Researcher: The target is a WXG100 family type VII secretion target from Jiangellaceae: MPIPFVQECNESMSIVSGAATDIEEAIQAVRNLVGAETWTGPKATAWETDFDGFATDATNSLGTPLDEAMQTARSNAARWQAESANPGPN

The starting minibinder is: MSVLYLLLVLLSILAEIKYLLRRQGAAGASEEELDRDARRAKRRIIRAMREEGGPDSHVNEERVDRFVRRMVRETVASVAAELEEEYRRN

Computed backbone of the complex, before any changes:
């Protein structure tokens, strides 16, 4: 019976995906909150500018880079599981 | 980085509301409890904005209130839809 790396990986990736969704929702909520004329002043404007940069970087990181990392983890888990059922020369 | 402070406040508010709704069921949460949670969330957001923006900033409390109440309504709808789907899956 092979070691269930694929099942374990899928469970972990589900948690990661949920966390990523929660982060994206929070970022969108902040964008909606600080939009318009809710919060004004020079420090508020500076904060909003810094937040736009942060939100862009976070959203970009949670897109393709995260998807590629999860795909790599799934590919590794599949290979390790197959190797556990059929131990070869390596 | 101070930009994370307001994001973390919103994340905690969302988590608290979701936890309450899941514990009691979305249909079981009283209007009184949701109103109390909304007022607490509004105060936390305004406090965070004043701390980050300093004395030269202005917070439009009516806009914060509208934002919070919309956020609560959307969260109730989202959790209710999730619970209904779980119920049907049985």
């Amino acid at each position: 019976m092979p070691i269930p790396f694929v099942q374990e990986c899928n469970e972990s990736m589900s948690i990661v995906s949920g966390a990523a969704t929660d982060i994206e929702e929070a970022i969108q909520a902040v964008r909606n909150l600080v939009g318009a004329e809710t919060w004004t002043g020079p420090k508020a404007t500076a904060w909003e500018t810094d937040f736009d940069g942060f939100a862009t970087d976070a959203t970009n990181s949670l897109g393709t880079p995260l998807d590629e990392a999860m795909q790599t983890a799934r590919s590794n888990a599949a290979r390790w599981q197959a190797e556990s059922a059929n131990p070869g020369p390596n | 980085m101070s930009v994370l402070y307001l994001l973390l406040v919103l994340l905690s508010i969302l988590a608290e509301i979701k936890y309450l709704l899941r514990r009691q069921g979305a249909a079981g949460a009283s209007e009184e409890e949701l109103d109390r949670d909304a007022r607490r969330a509004k105060r936390r957001i305004i406090r965070a904005m004043r701390e980050e923006g300093g004395p030269d900033s202005h917070v439009n409390e009516e806009r914060v209130d509208r934002f919070v109440r919309r956020m609560v309504r959307e969260t109730v709808a989202s959790v209710a839809a999730e619970l209904e789907e779980e119920y049907r899956r049985n």

Where do they meet?

Modeller: The binder's first helix lies along a largely hydrophobic helical surface that includes target Ala26, Val30, Leu33, Trp47, Phe51 and Phe54. The loop between binder helices two and three hydrogen-bonds to the backbone of the target loop around Trp39. All structures and binding effects here are predicted rather than measured.

Researcher: The first step swaps Val3Leu, Leu7Met and Leu10Met into the binder's first helix. What happens?

Modeller: The variant is predicted to bind better and becomes the working design. Leu3 keeps valine's partners. Met7 trades target Val30 and Phe54 for Ile27 and Phe51, while Met10 trades target Leu33 for Ala26. Flexible methionines may fit this surface more closely, though this step cannot separate the swaps.

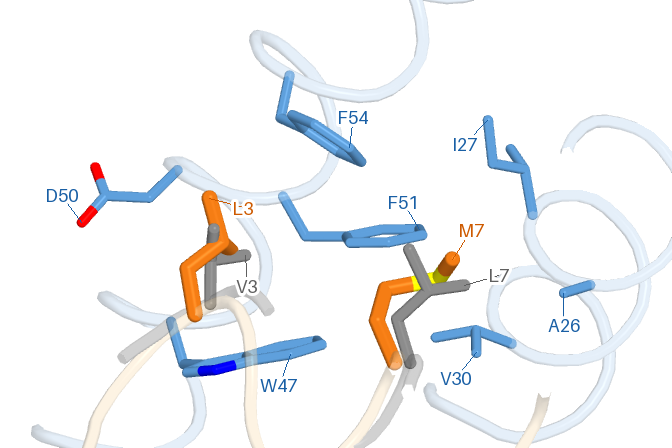
Leu7Met and Val3Leu near target Ile27, Trp47, Phe51 and Phe54, with old side chains gray, new ones orange and target residues blue. Here and below, any dashes link polar atoms that lie close in one sampled model; the discussion ignores those that don't recur across predictions.

Researcher: What about Gly53Leu in helix two, with Asp56Gly and Asn60Ser in the following loop?

Modeller: Predicted binding is far worse, with no reliable placement of the binder. Asp56 normally rests against target Pro42, and Asn60 pairs backbones with target Thr38. The swaps may disturb that loop arrangement.

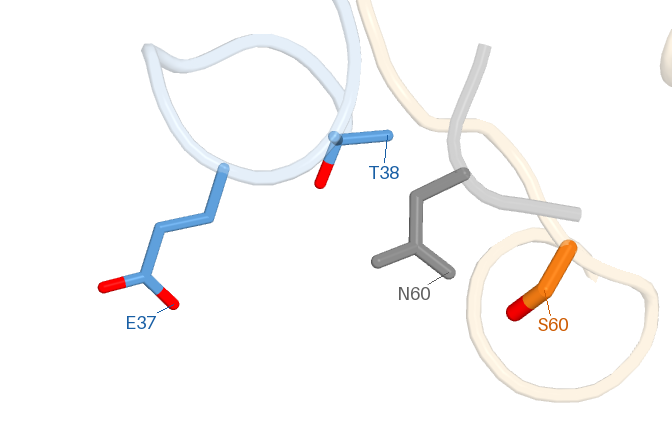
Asn60Ser overlaid on the earlier pose, beside target Glu37 and Thr38.

Researcher: And Leu3Val alone?

Modeller: It is predicted to bind better, so the working design now has Val3 with both methionines. Either side chain touches target Trp47, Asp50, Phe51 and Phe54, but with valine, binder Met7 also reaches Phe54. The smaller residue may let the helix settle against these aromatics.

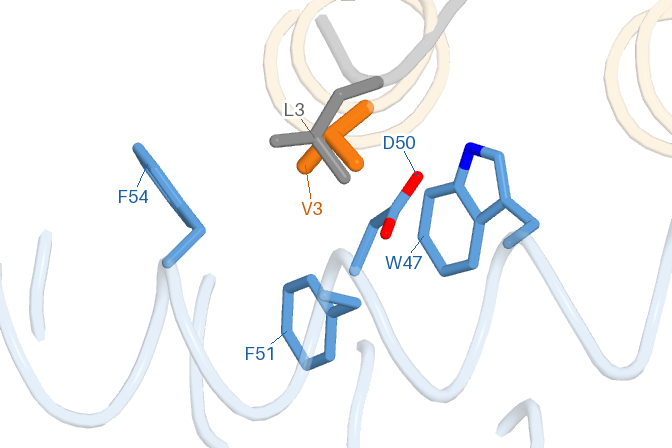
Leu3Val among target Trp47, Asp50, Phe51 and Phe54.

Researcher: How does Val3Leu fare with Arg63Gln and Phe67Tyr in helix three?

Modeller: That combination is predicted to bind worse. Position 3 keeps its partners, but Gln63 loses target Glu37 and Tyr67 loses target Ala29. Given the previous step, leucine plausibly contributes.

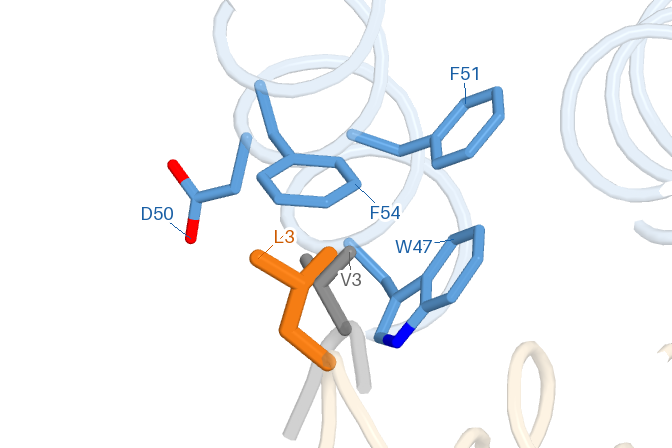
Val3Leu beside target Trp47, Asp50, Phe51 and Phe54.

Researcher: What about Leu6Val, Leu14Ile, Val59Leu and Phe67Asp?

Modeller: Binding is predicted to be far worse, and the pose is uncertain. In the working design, Leu6 meets target Trp47, Leu14 meets target Glu25 and Ala26, and Val59 is peripheral. Phe67 covers target Ala29, Asn32 and Leu33, where burying a charged aspartate could be costly.

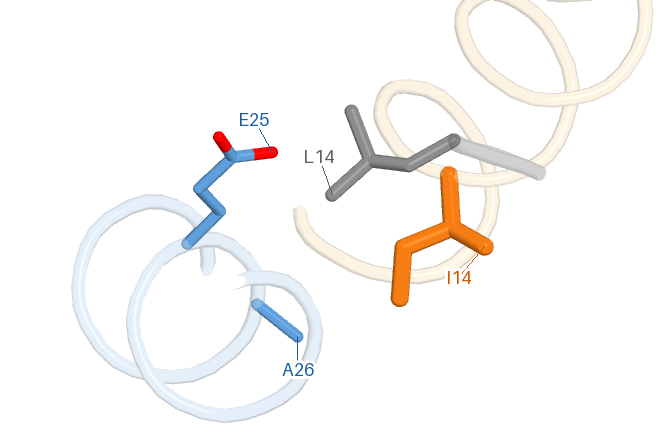
Leu14Ile overlaid on the earlier pose, near target Glu25 and Ala26.

Researcher: And Ser2Val, Leu11Met, Glu52Trp and Val59Tyr?

Modeller: This variant is predicted to bind far worse, without a dependable pose. The swaps alter Ser2, whose backbone bonds to target Trp47, Leu11 beside target Asp22 and Ala26, and Glu52 against target Trp39 and Trp47. Added bulk may crowd the interface.

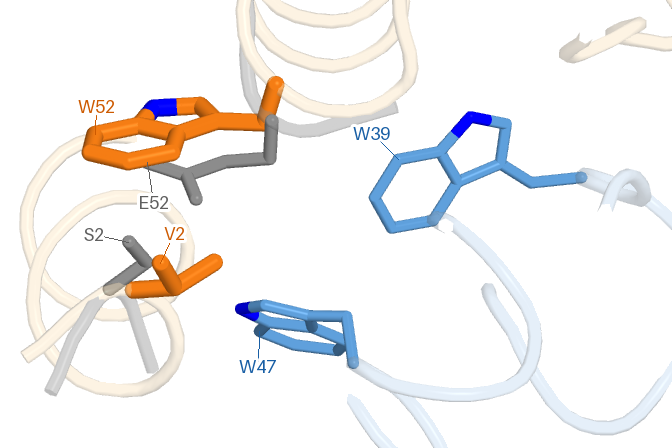
Glu52Trp and Ser2Val with target Trp39 and Trp47.

Researcher: What follows from Leu11Lys, His58Asn and Phe67Ala?

Modeller: Predicted binding gets worse. Lys11 only grazes target Asp22 and Ala26, and Ala67 retains just target Leu33. Asn58 preserves the backbone bond to target Thr40, so lost hydrophobic packing is the likelier explanation.

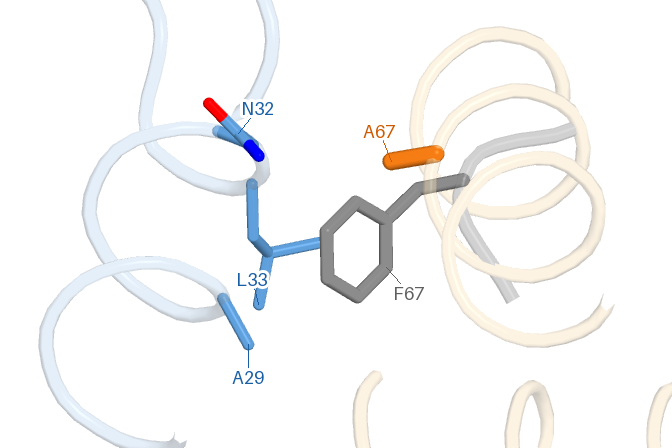
Phe67Ala facing target Ala29, Asn32 and Leu33.

Researcher: Take His58Leu and Val59Tyr in the loop, plus Arg63Phe and Val64Leu in helix three.

Modeller: The result is predicted to bind far worse and cannot be placed reliably. His58 ordinarily pairs with target Thr40, and Arg63 lies against target Glu37 and Thr38. These hydrophobic replacements might reshape the segment that follows the target loop.

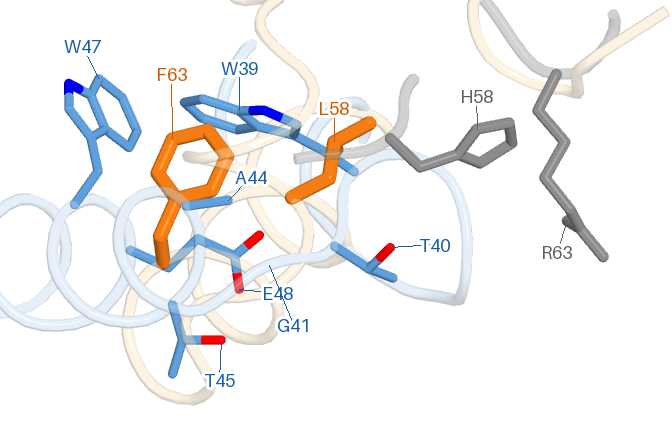
Arg63Phe and His58Leu overlaid on the earlier pose, with target Trp39, Thr40 and Trp47.

Researcher: How about Val3Met, Leu11Met, Leu14Val and Asp56Asn?

Modeller: That design is predicted to bind worse. Met3 keeps the aromatic contacts, but Met11 loses target Asp22, Val14 loses target Ala26, and Asn56 only brushes target Pro42. Binder Ser2 also loses its hydrogen bond. A new bond from Arg63 to the target Ala36 backbone apparently does not compensate.

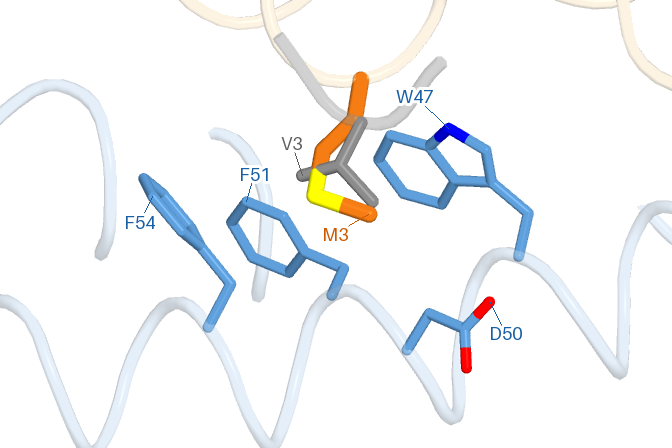
Val3Met among target Trp47, Asp50, Phe51 and Phe54.

Researcher: What does Ser57Pro do alone in the loop?

Modeller: It makes predicted binding far worse. Serine only skims target Trp39, Thr40 and Gly41, yet with proline the pose shifts. Binder Met49 loses its hydrogen bond to target Trp39, Glu52 leaves that same residue, and Ser2 loses its bond to target Trp47. Proline restricts the backbone and lacks an amide hydrogen, so loop shape probably matters here.

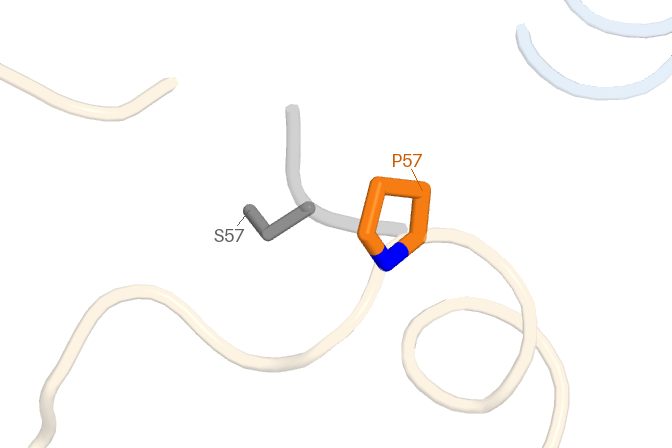
Ser57Pro, with the old binder overlaid on the new pose.

Researcher: And Leu6Tyr, Lys18Tyr, Glu52Trp and Arg63Thr?

Modeller: Together they are predicted to bind far worse. Trp52 adds hydrogen bonds with target Lys43, but Tyr6 largely leaves target Trp47 and Thr63 loses target Glu37. Neutral Tyr18 cannot keep lysine's salt bridges to target Asp22 and Glu25. The first helix seems to sit less well.

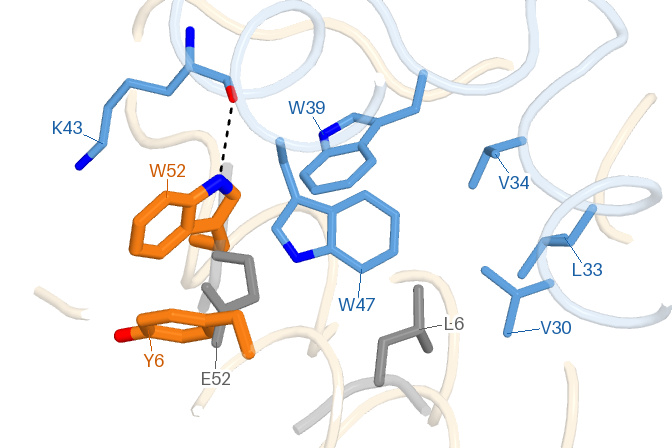
Glu52Trp and Leu6Tyr near target Leu33, Trp39, Lys43 and Trp47.

Researcher: What about Leu14Lys in helix one?

Modeller: Predicted binding is about the same, so Leu14 stays. Lysine gives up contact with target Ala26 and forms salt bridges with target Asp22 and Glu25, while binder Lys18 loses its bridge to Glu25. The lysines may simply share one acidic patch.

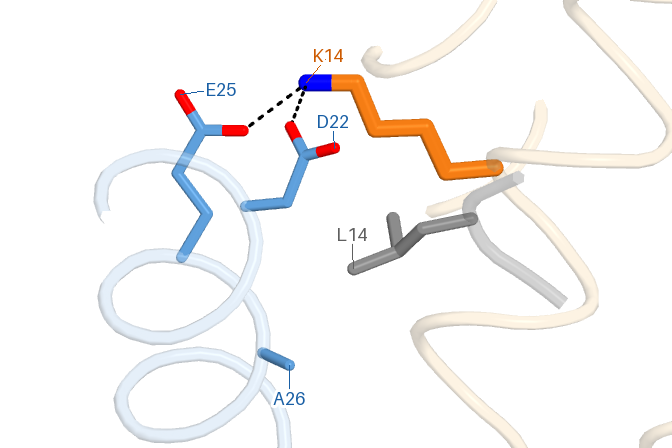
Leu14Lys beside target Asp22, Glu25 and Ala26.

Researcher: How do Met1Gln, Asp37Met, Met49Leu and Arg63Ala fare?

Modeller: The variant is predicted to bind better, and all four swaps enter the working design. Gln1 gains target Trp47, while Met37 in helix two makes no lasting target contact. Leu49 loses target Leu33 but holds Trp39. Ala63 loses target Glu37, and neighbouring binder Val64 now meets target Leu33 and Thr38. Helix three may sit closer, but no single swap can take the credit.

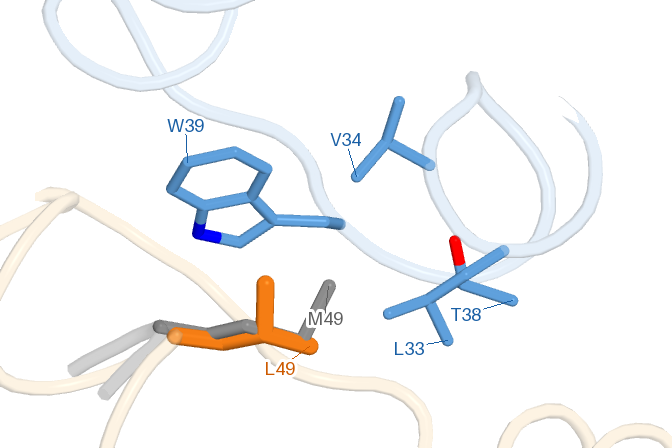
Met49Leu near target Leu33, Val34, Thr38 and Trp39.

Researcher: What about Val3Phe, Leu14Val, His58Leu and Phe67Leu?

Modeller: Binding is predicted to be worse. Phe3 keeps its partners and Leu58 its backbone bond. However, Val14 falls out of contact, Leu67 loses target Ala29, and binder Lys18 loses its bridge to target Asp22. The smaller side chains at 14 and 67 may lack reach.

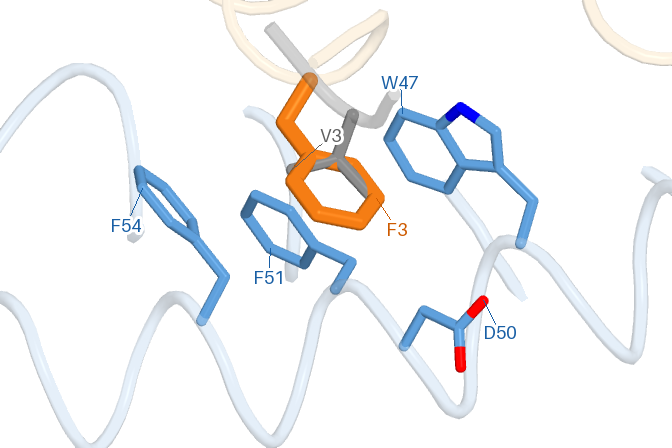
Val3Phe among target Trp47, Asp50, Phe51 and Phe54.

Researcher: And Leu49Met, Val59Pro and Phe67Tyr?

Modeller: This set is predicted to bind worse. Met49 adds target Leu33 and Thr38 but loses the backbone bond to Trp39. Tyr67 replaces packing against target Ala29 with a hydrogen bond to its backbone. Pro59 remains peripheral, though it could strain the loop.

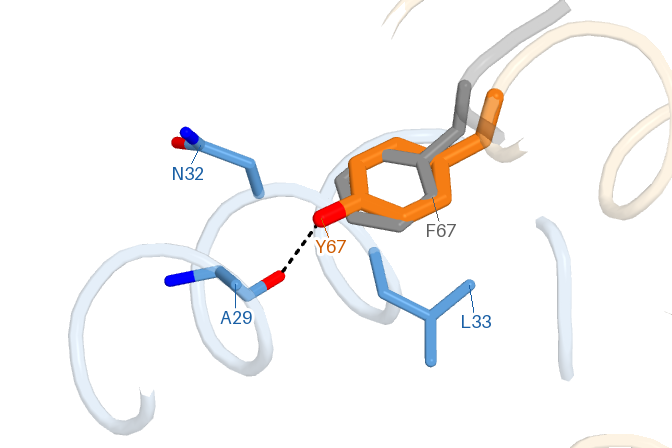
Phe67Tyr facing target Ala29, Asn32 and Leu33.

Researcher: What happens with Leu6Met, Leu14Ile, Lys18Met and Phe67His?

Modeller: They are predicted to bind far worse. Met6 loses target Val30 and Leu33, which Ile14 now touches, and binder Val3 leaves the aromatics, suggesting that helix one slides. Met18 forfeits the salt bridges. His67 bonds to target Glu37 but loses Ala29 and Asn32.

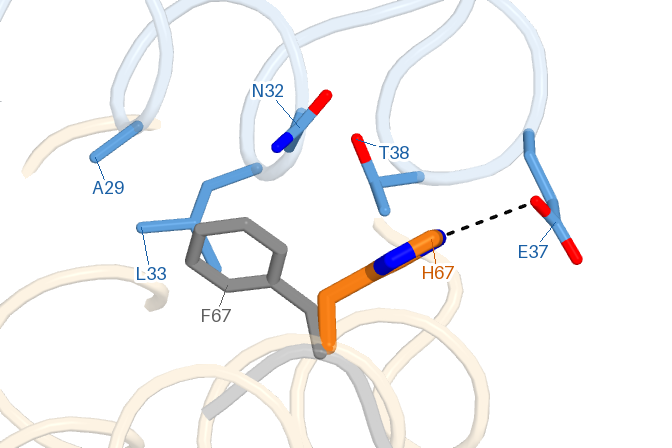
Phe67His near target Ala29, Asn32, Leu33 and Glu37.

Researcher: And Gly53Phe alone?

Modeller: It is predicted to bind worse. Unlike glycine, the ring presses against target Trp39 and Trp47, but binder Leu49 loses its backbone bond to Trp39, and Leu6 and Met7 lose target Val30. Bulk here may wedge the surfaces apart.

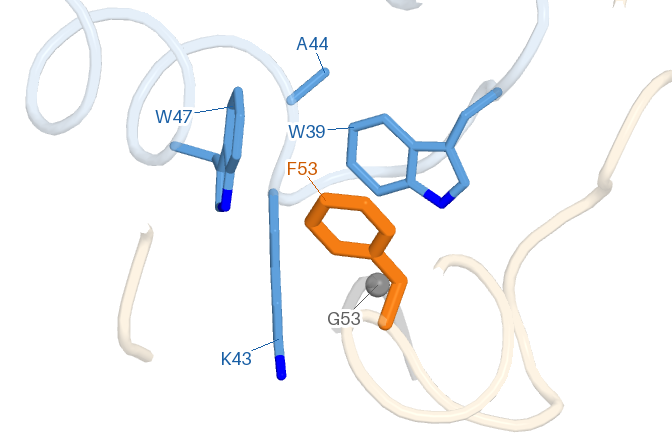
Gly53Phe beside target Trp39, Lys43, Ala44 and Trp47.

Researcher: Which design comes out best overall?

Modeller: The one carrying Met1Gln, Leu7Met, Leu10Met, Asp37Met, Met49Leu and Arg63Ala. It is predicted to bind far better than the start, with a confidently modelled interface.

Its sequence is: QSVLYLMLVMLSILAEIKYLLRRQGAAGASEEELDRMARRAKRRIIRALREEGGPDSHVNEEAVDRFVRRMVRETVASVAAELEEEYRRN

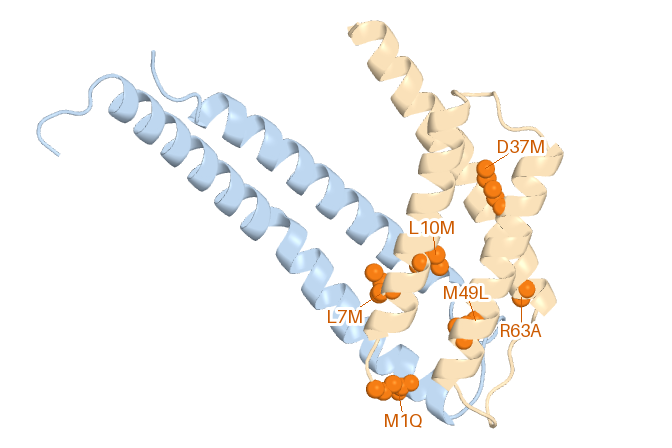
The final complex, with the target pale blue, the binder pale orange and side chains that differ from the start as orange spheres.

Researcher: What does this target want from a binder?

Modeller: The predictions favor a hydrophobic first helix, with compact Val3 against the target's aromatics, methionines at 7 and 10, supported as a pair, and leucines at 6 and 11. Position 14 accepts leucine or lysine, and positive Lys18 complements target Asp22 and Glu25. Binder Leu49 and Glu52 meet target Trp39, Phe67 covers the patch around target Leu33, and the backbones of residues 58 and 60 pair with the target loop. Many of these preferences are inferred from grouped swaps.

Single swaps argue most directly against proline at 57, a bulky ring at 53 and leucine at 3. Grouped swaps also caution against replacing Phe67 or removing the charge at 18. Overall, the predictions favor side chains that fill the interface while preserving the seating of helix one and the hydrogen bonds to the target loop.